The target is a Tc1-like transposase DDE domain-containing protein from Eubacteriales.

Target sequence: MITQCEADKLVFLDESGVNTDLSRRYGRAIGGERSVDKTPLNTPANTTILSSVRRNGETAYTIYSGGTTREKFLDYLKNTLIPTLHEGDIVIMDNMRTHHVKEVQTLLQGADMKLLYLPAYSPDLNPIENMWSKIKAILRKLKIRLLPQLPHGIAEAFSLIRPSDCAGWFSAAGIP

Starting binder sequence: SRKKEEELRLIKIAYFFLERYFKHTLERAKKSKNPKKLIREIVKDFKKAFKQIERMAKKVLRR

Modelled complex:
Amino acid sequence: MITQCEADKLVFLDESGVNTDLSRRYGRAIGGERSVDKTPLNTPANTTILSSVRRNGETAYTIYSGGTTREKFLDYLKNTLIPTLHEGDIVIMDNMRTHHVKEVQTLLQGADMKLLYLPAYSPDLNPIENMWSKIKAILRKLKIRLLPQLPHGIAEAFSLIRPSDCAGWFSAAGIP
Amino acid sequence: SRKKEEELRLIKIAYFFLERYFKHTLERAKKSKNPKKLIREIVKDFKKAFKQIERMAKKVLRR
């Protein structure tokens, strides 16, 4: 059994891709296939949000263009995540993002933090998936159409994550 | 020692998630249309999880 004190030390880490709302604007006009493959507006660059979440509502995120590289991931850990961590915290991530496992473990161990990898099977046991659902729902409501506006929209979406949301998501994942 | 206690606590938490994964994957296997593929994925994930626990246990034992 995991205690609430232990649950407060869990820091879930994951990434998710987001884009501007171009596909909704054009895709709704045509059934079946996307209609935007010929739009004069560019195909949206994939924007990645890399973020943590705690039971108490705290998050720490960064954003960047394109996929996660080893350098971007290590930079996030060093400059964004680790400054928010406290003694005894456990960073939890899925095993798919561990091609650079040795460097990740070395960096966290140097900061006196613990690392735990989740098996890839159970997104419904990972409360960060609920956070992604809320973030994306907020971004859809904001209807951001221009790429330079996306960072502001993401910041607004994260500002709407409540401590009660996170406690509920942890509880739904079986973490008291 | 304190470092041993911290590592044992980490193993406890790893076991908590592994137990939940096992229960979840058992329910998925009951409903799967391709159980051979699912079982292979489960075995692969459990092997990784046990290797993680093995490394933690070695830190506790310190040779």

All structures and binding effects here are model predictions, and experiments might show something different.

What happens if we change Phe17 to Ile, in the binder's first helix?

Prediction: Computed binding goes down. Phe17 reaches into a hydrophobic pocket formed by the target's Leu10, Phe12, Ile92, Leu116, Leu118 and Ile175, and of these isoleucine keeps only Leu10 and Leu116. Both side chains are nonpolar, so the shorter, branched one probably fills the pocket too poorly. The starting binder remains the template, the best design so far, from which each new design is made and against which it is judged.

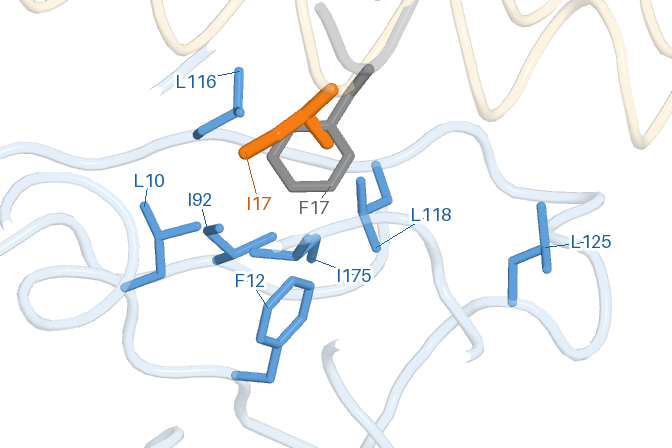
Phe17 to Ile, with the old side chain in gray, the new one in orange and target residues, including Leu10, Phe12 and Leu116, in blue. Dashes in these pictures mark polar contacts in a single prediction; the discussion ignores those that don't recur across predictions.

What if the first helix takes Glu6 to Arg together with His24 to Arg?

Prediction: The pair is predicted to be neutral. Binder Glu6 sits near the like-charged target Glu87, whereas arginine forms a salt bridge and a backbone hydrogen bond with target Asp112. At binder position 24, either side chain rests against target Asp124. The charges look better matched, but binder Arg28 and Gln52 each lose some packing, which may offset any gain. Neither change is kept.

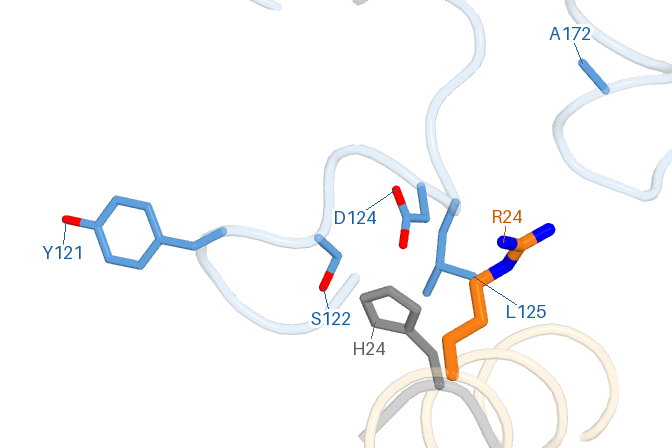
His24 to Arg, with target Ser122, Asp124 and Leu125.

How does the binder respond to Leu10 to Val and Tyr21 to Val, both in the first helix?

Prediction: Computed binding stays about the same. Binder Val10 still meets target Ile90 and Lys114, while Val21 retains the tyrosine's contacts with target Pro119 and Leu125 and adds Tyr121. Smaller nonpolar side chains seem able to cover these patches in this template, which we leave as it is.

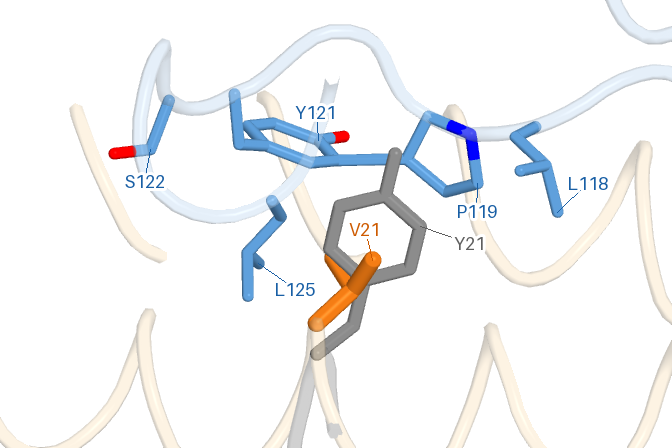
Tyr21 to Val, with target Pro119, Tyr121 and Leu125.

What comes of reversing a charge in the binder's second helix, with Lys36 to Glu?

Prediction: The reversal is predicted to be neutral and is not kept. Neither lysine nor glutamate makes a lasting contact with the target here, which probably explains why the sign of the charge matters so little.

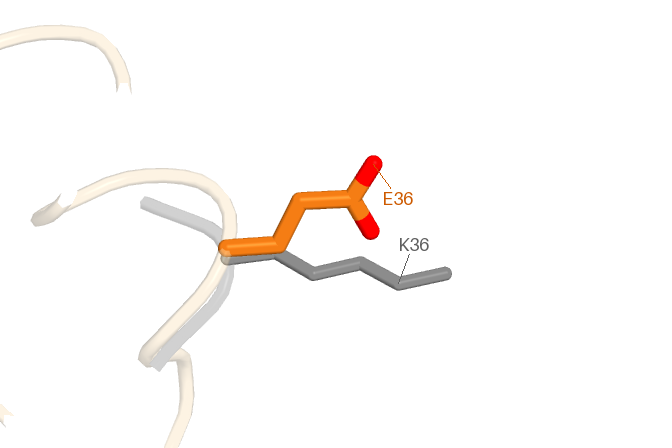
Lys36 to Glu, with no target residue near enough to be drawn.

And what does binder Leu10 to Val do by itself?

Prediction: Computed binding holds level. Valine preserves the contacts with target Ile90 and Lys114. Nearby, binder Arg9 gains a hydrogen bond to the backbone of target Gly88 and binder Ile13 reaches target Ile90, while binder Lys12 loses its salt bridge to target Glu6. Either aliphatic side chain appears to serve, and the template keeps its leucine.

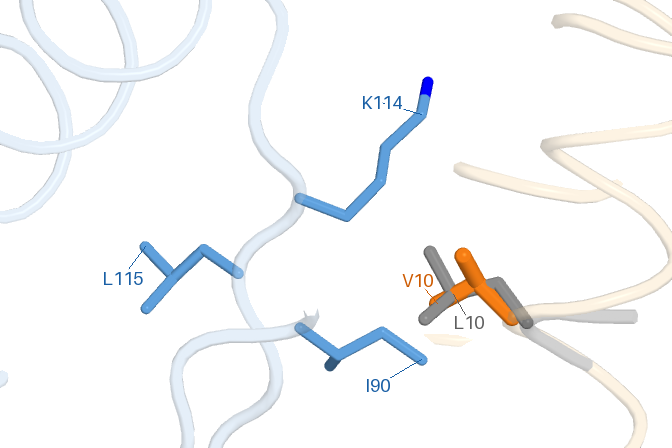
Leu10 to Val, with target Ile90, Lys114 and Leu115.

Suppose we change Leu38 to Gln, in the second helix. What follows?

Prediction: This change is predicted to be neutral. Leucine lies against the ring of target Tyr121, and the polar glutamine has no regular partner on the target. That contact apparently contributes little in the starting binder, which stays the template.

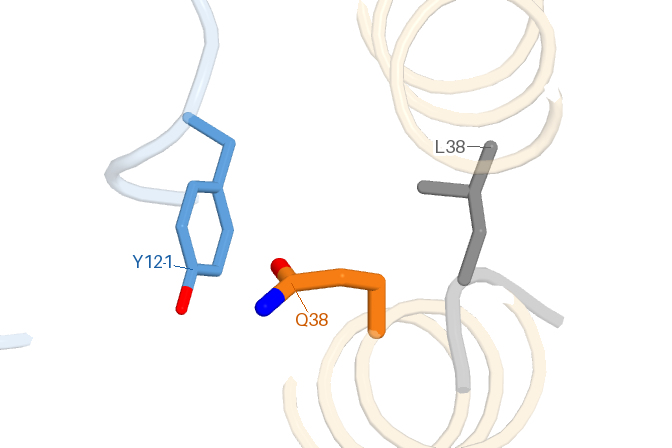
Leu38 to Gln, with target Tyr121.

What about a change in each helix, Lys12 to Ser in the first and Lys37 to Phe in the second?

Prediction: Computed binding is essentially unchanged. Serine gives up the lysine's salt bridge to target Glu6 and its hydrogen bond to the backbone of target Met1. Binder Lys37 only grazes target Tyr121, and phenylalanine finds no lasting contact. The polar bonds of Lys12 look dispensable, although shifts in packing elsewhere could mask their loss. Neither change is carried forward.

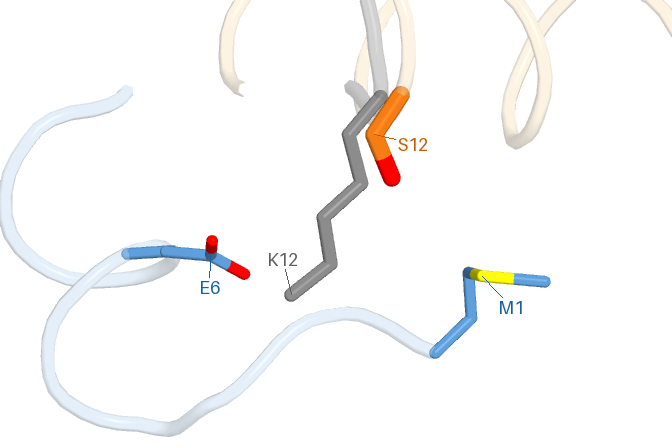
Lys12 to Ser, with target Met1 and Glu6.

Where do Glu7 to Asp and Thr25 to Ala, both in the first helix, take the design?

Prediction: Computed binding goes up. Aspartate preserves the salt bridge to target Lys114. Binder Thr25 has no consistent target contact, but Ala25 hydrogen-bonds through its backbone to target Ser122, as binder Tyr21 now does too. Binder Ile13 also gains target Glu6 and Ile90, though some packing is lost, including that of binder Tyr21 against target Pro119. The small alanine may let the helix settle closer to the target's loop, but neither change is tested alone, so the credit belongs to the pair. This design becomes the template.

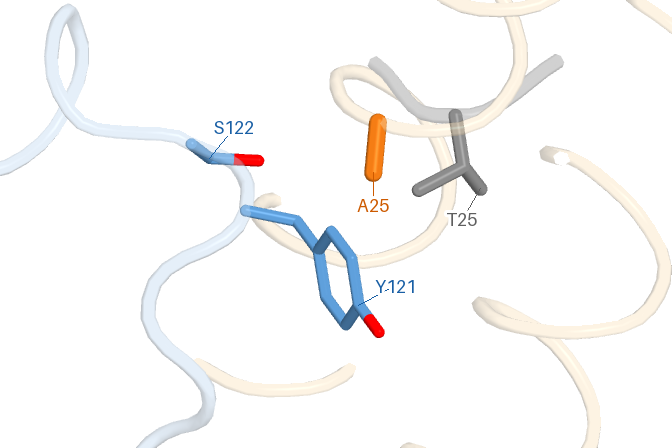
Thr25 to Ala, with target Tyr121 and Ser122.

What should we expect from Leu18 to Tyr, in the first helix?

Prediction: The change is predicted to be deleterious. Tyrosine keeps the leucine's contact with target Leu118, adds Pro119 and hydrogen-bonds to the backbone of target Tyr117. However, binder Tyr21 loses its hydrogen bonds to target Ser122 and Leu125, and binder His24 comes away from target Asp124. The larger ring seems to win its contacts at the expense of its neighbors, so Leu18 stays.

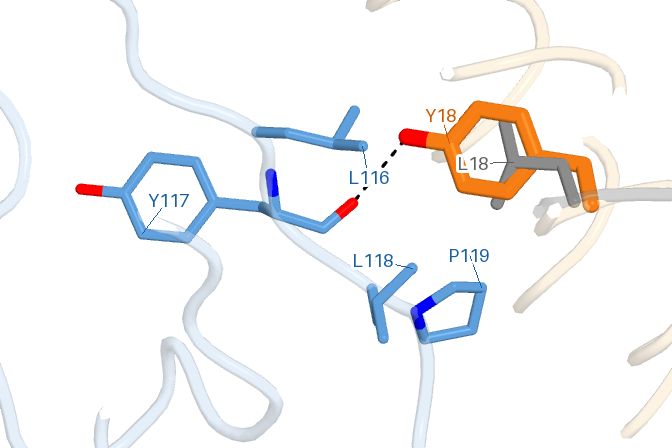
Leu18 to Tyr, with target Tyr117, Leu118 and Pro119.

How does Asp45 to Trp, in the second helix, fare?

Prediction: Computed binding goes down. Aspartate both touches target Tyr121 and hydrogen-bonds to it. Tryptophan lies across target Pro119 and Tyr121 without that bond, and binder Ala25 loses its backbone bond to target Ser122, although binder His24 gains a hydrogen bond to target Asp124. The added bulk plausibly disturbs the close fit against this loop. The template keeps Asp45.

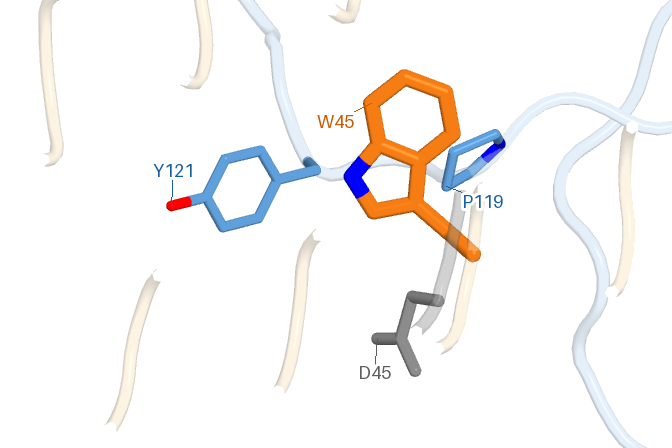
Asp45 to Trp, with target Pro119 and Tyr121.

What is the effect of Arg20 to Lys, in the first helix?

Prediction: This swap is predicted to be deleterious and is dropped. Arginine hydrogen-bonds to the backbone of target Ala173, while lysine merely brushes target Leu125, Ala173 and Gly174. Both carry a positive charge, so what matters is probably the reach and hydrogen-bonding geometry of the guanidinium group.

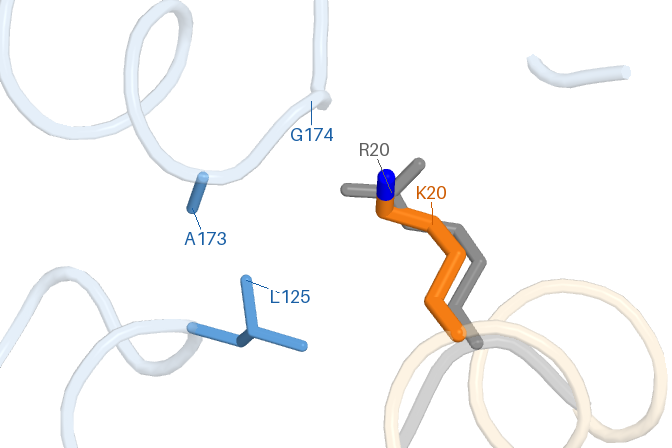
Arg20 to Lys, with target Leu125, Ala173 and Gly174.

What if we combine Phe16 to Trp in the first helix with Glu41 to Leu in the second?

Prediction: Together they are predicted to be neutral. Phenylalanine contacts target Ile2, and the broader tryptophan extends to Gly174 and Ile175 as well. Binder position 41 only skims target Tyr121 with either side chain. Covering more surface brings no evident gain in this pairing, and the template is unchanged.

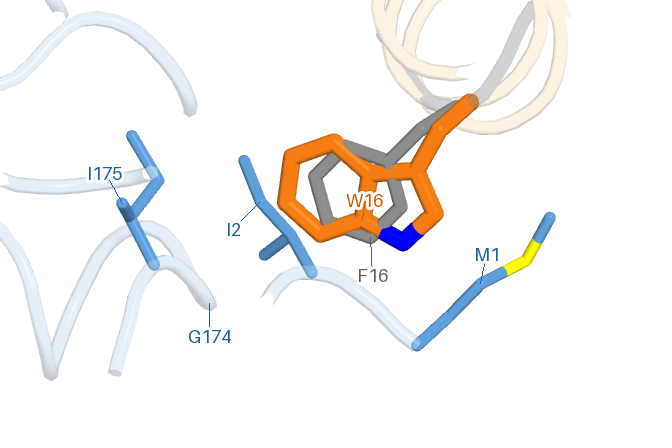
Phe16 to Trp, with target Ile2, Gly174 and Ile175.

What happens with Lys12 to Leu, in the first helix?

Prediction: The change is predicted to be beneficial. Leucine has no persistent target contact, so the lysine's bonds to target Met1 and Glu6 disappear. Binder Arg9 takes over the hydrogen bond to the Met1 backbone, binder Arg20 gains contact with target Leu125, and binder Glu6 no longer sits near the like-charged target Glu87.

Simply removing the lysine may not be the explanation, since the earlier design with serine here was neutral, albeit with a second change and a different template. Leucine favors helices more than serine does and may help position its neighbors, but the contacts do not establish this. The design becomes the template.

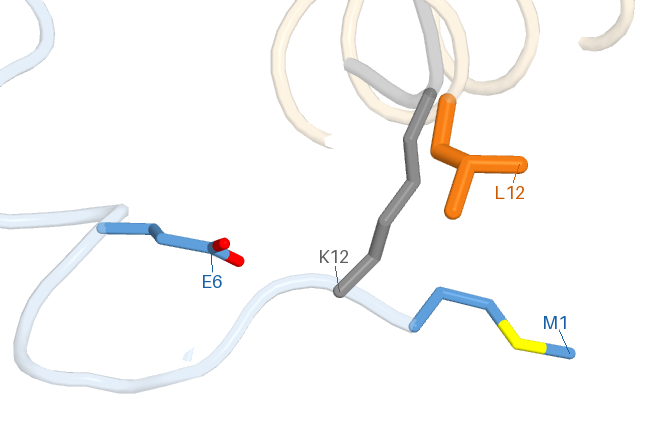
Lys12 to Leu, with target Met1 and Glu6.

How does this template take His24 to Arg in the first helix, joined by Ile53 to Leu in the second?

Prediction: Computed binding goes down. Arginine keeps the histidine's contacts with target Ser122, Asp124 and Leu125, but trades a hydrogen bond to Ser122 for a salt bridge to Asp124. Binder position 53 has no regular target contact either way. Further along, binder Ile13 loses target Ile90 and binder Phe17 loses target Leu116. The salt bridge may not repay these losses, but Arg24 also appeared in a neutral pair, so we cannot blame it alone. Both changes are dropped.

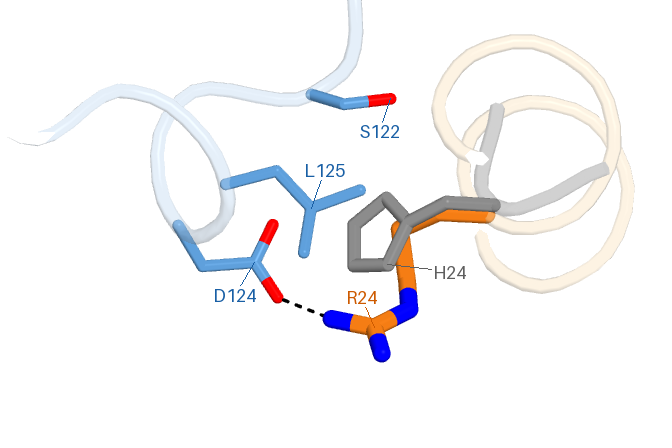
His24 to Arg, with target Ser122, Asp124 and Leu125.

What does adding a hydroxyl do, when binder Phe17 is changed to Tyr?

Prediction: Computed binding goes down sharply. In this template, phenylalanine touches target Ile2, Leu10, Phe12, Ile92, Leu116, Leu118 and Ile175, whereas tyrosine retains just Phe12 and Ile175. Burying a hydroxyl without a hydrogen-bonding partner is costly, which probably keeps the ring from seating fully. Taken with the isoleucine result, this suggests a pocket that prefers a large, wholly nonpolar side chain. Phe17 stays.

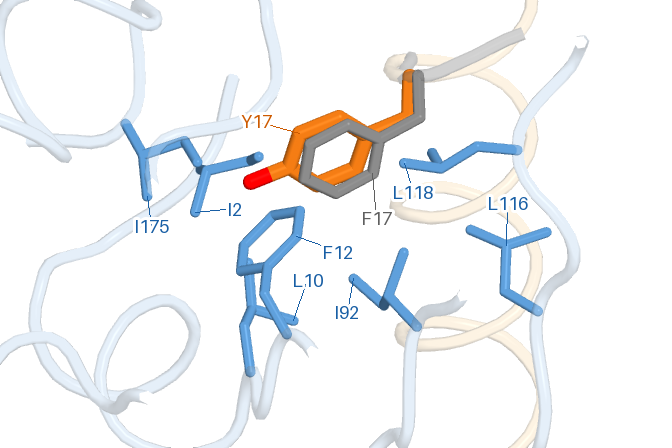
Phe17 to Tyr, with target residues including Phe12, Ile92, Leu116 and Ile175.

And if Phe17 to Tyr comes together with His24 to Arg?

Prediction: The combination is predicted to be strongly deleterious and is set aside. Tyrosine reaches target Leu10, Phe12, Leu118 and Ile175 but misses Ile2, Ile92 and Leu116. Binder Arg24 holds on to target Leu125 alone, while binder Arg28 gains a salt bridge to target Asp124. Because the tyrosine causes a large predicted loss by itself, it is the likely main cause here.

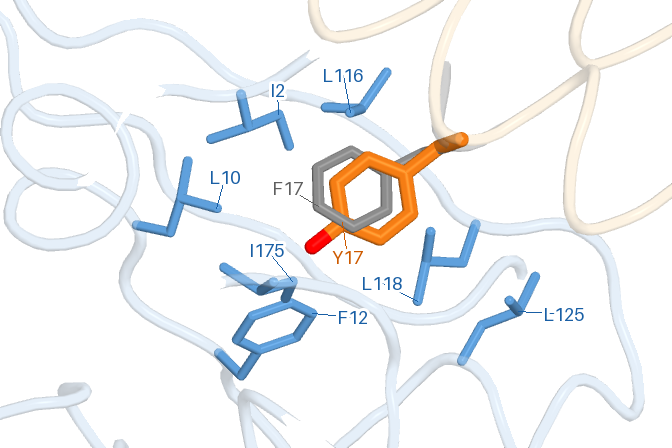
Phe17 to Tyr, with target residues including Leu10, Phe12, Leu118 and Ile175.

What results from Ala14 to Trp in the first helix plus Asp45 to Tyr in the second?

Prediction: Computed binding goes down by a wide margin. Tryptophan contacts target Leu116, as alanine does. Tyrosine gives up the aspartate's hold on target Tyr121 and meets Leu118 and Pro119 instead. The binder shifts on the target, with its Phe17 losing target Leu10 and its Leu18 losing target Leu118. The large rings probably cannot both fit in the original arrangement, though their effects cannot be separated. Neither enters the template.

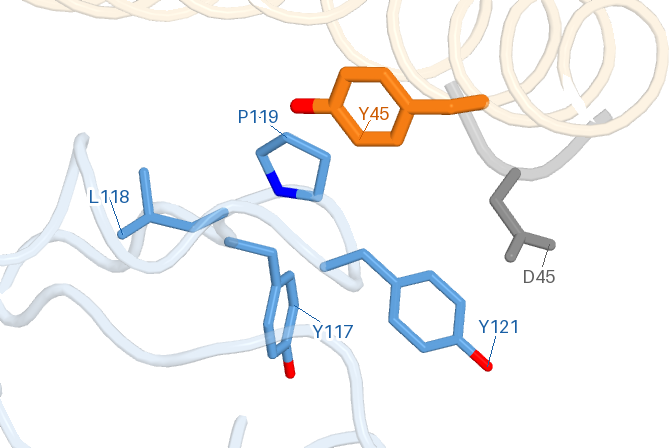
Asp45 to Tyr, with target Leu118, Pro119 and Tyr121.

What do we get from Leu38 to Phe, in the second helix?

Prediction: The change is predicted to be deleterious. Both side chains lean on target Tyr121, and binder Glu41 and Asp45 gain contacts nearby. In the first helix, however, binder Ile13, Leu18 and Arg20 lose target Ile90, Leu118 and Leu125, respectively. Glutamine was tolerated here in the starting binder, so the trouble may be that the ring's bulk loosens the fit elsewhere. Leu38 stays.

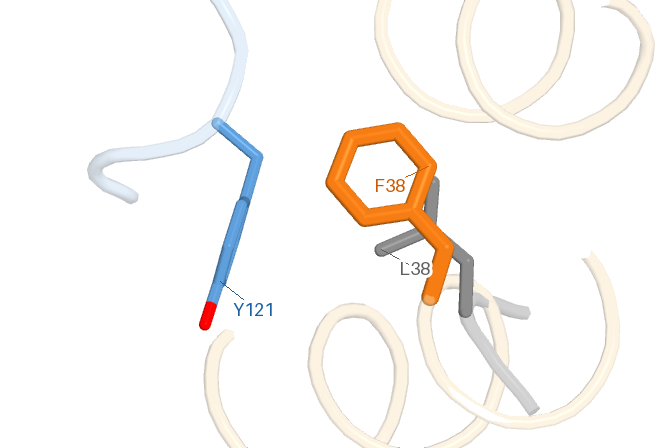
Leu38 to Phe, with target Tyr121.

How do Tyr21 to Phe and Arg28 to Leu, both in the first helix, play out?

Prediction: With this pair, computed binding goes down. Phenylalanine keeps the tyrosine's packing and adds target Asn126, but has no hydroxyl to bond to the backbone of target Leu125. Binder Arg28 hydrogen-bonds to the backbone of target Tyr121 and touches Pro123, whereas leucine makes only glancing contact with Tyr121. The lost hydrogen bonds may matter, along with packing lost by binder Ile13, Phe17 and Arg20. Yet valine at position 21 was tolerated in an earlier pair, so the hydroxyl is not shown to be essential. Neither change is kept.

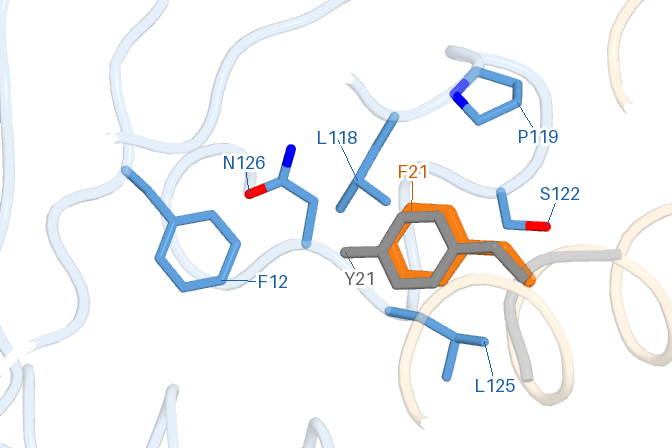
Tyr21 to Phe, with target residues including Leu118, Ser122, Leu125 and Asn126.

The best design overall carries Glu7 to Asp, Lys12 to Leu and Thr25 to Ala, and its computed binding is far better than that of the starting binder.

Final binder sequence: SRKKEEDLRLILIAYFFLERYFKHALERAKKSKNPKKLIREIVKDFKKAFKQIERMAKKVLRR

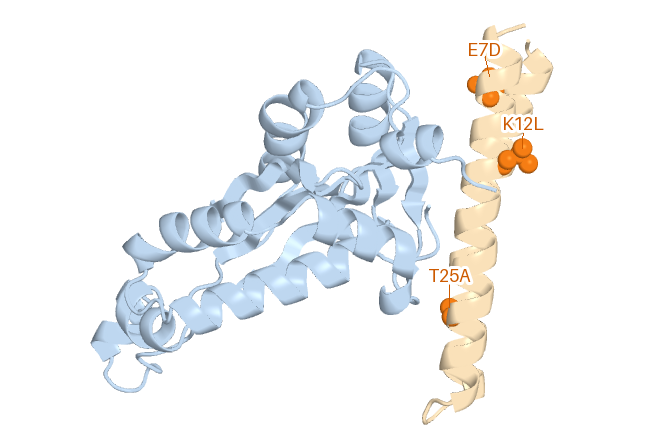
The whole final complex, with the target in pale blue, the binder in pale orange and the side chains that differ from the start as orange spheres.

So what does this target want from a binder? Above all, the predictions favor phenylalanine at binder position 17, filling the hydrophobic pocket around target Phe12, Ile92, Leu116 and Leu118. Nonpolar side chains at binder positions 10, 13, 14, 16 and 18 surround it, with some freedom of size at 10 and 16.

Along the target's stretch from Tyr121 to Leu125, the predictions favor a close fit secured by hydrogen bonds, supplied by binder Tyr21, His24, Arg28, Asp45 and the backbone of a small Ala25. Binder position 20 does better with arginine, which reaches the backbone of target Ala173, than with lysine. Binder Asp7, favored together with Ala25, pairs with target Lys114, and leucine is favored at binder position 12 even without a lasting contact of its own.

The predictions argue against a smaller or more polar side chain at binder position 17, and against bulky rings at 18, 38 and 45, or at 14 and 45 together. A new contact or salt bridge is best judged by what happens to the rest of the interface when it forms.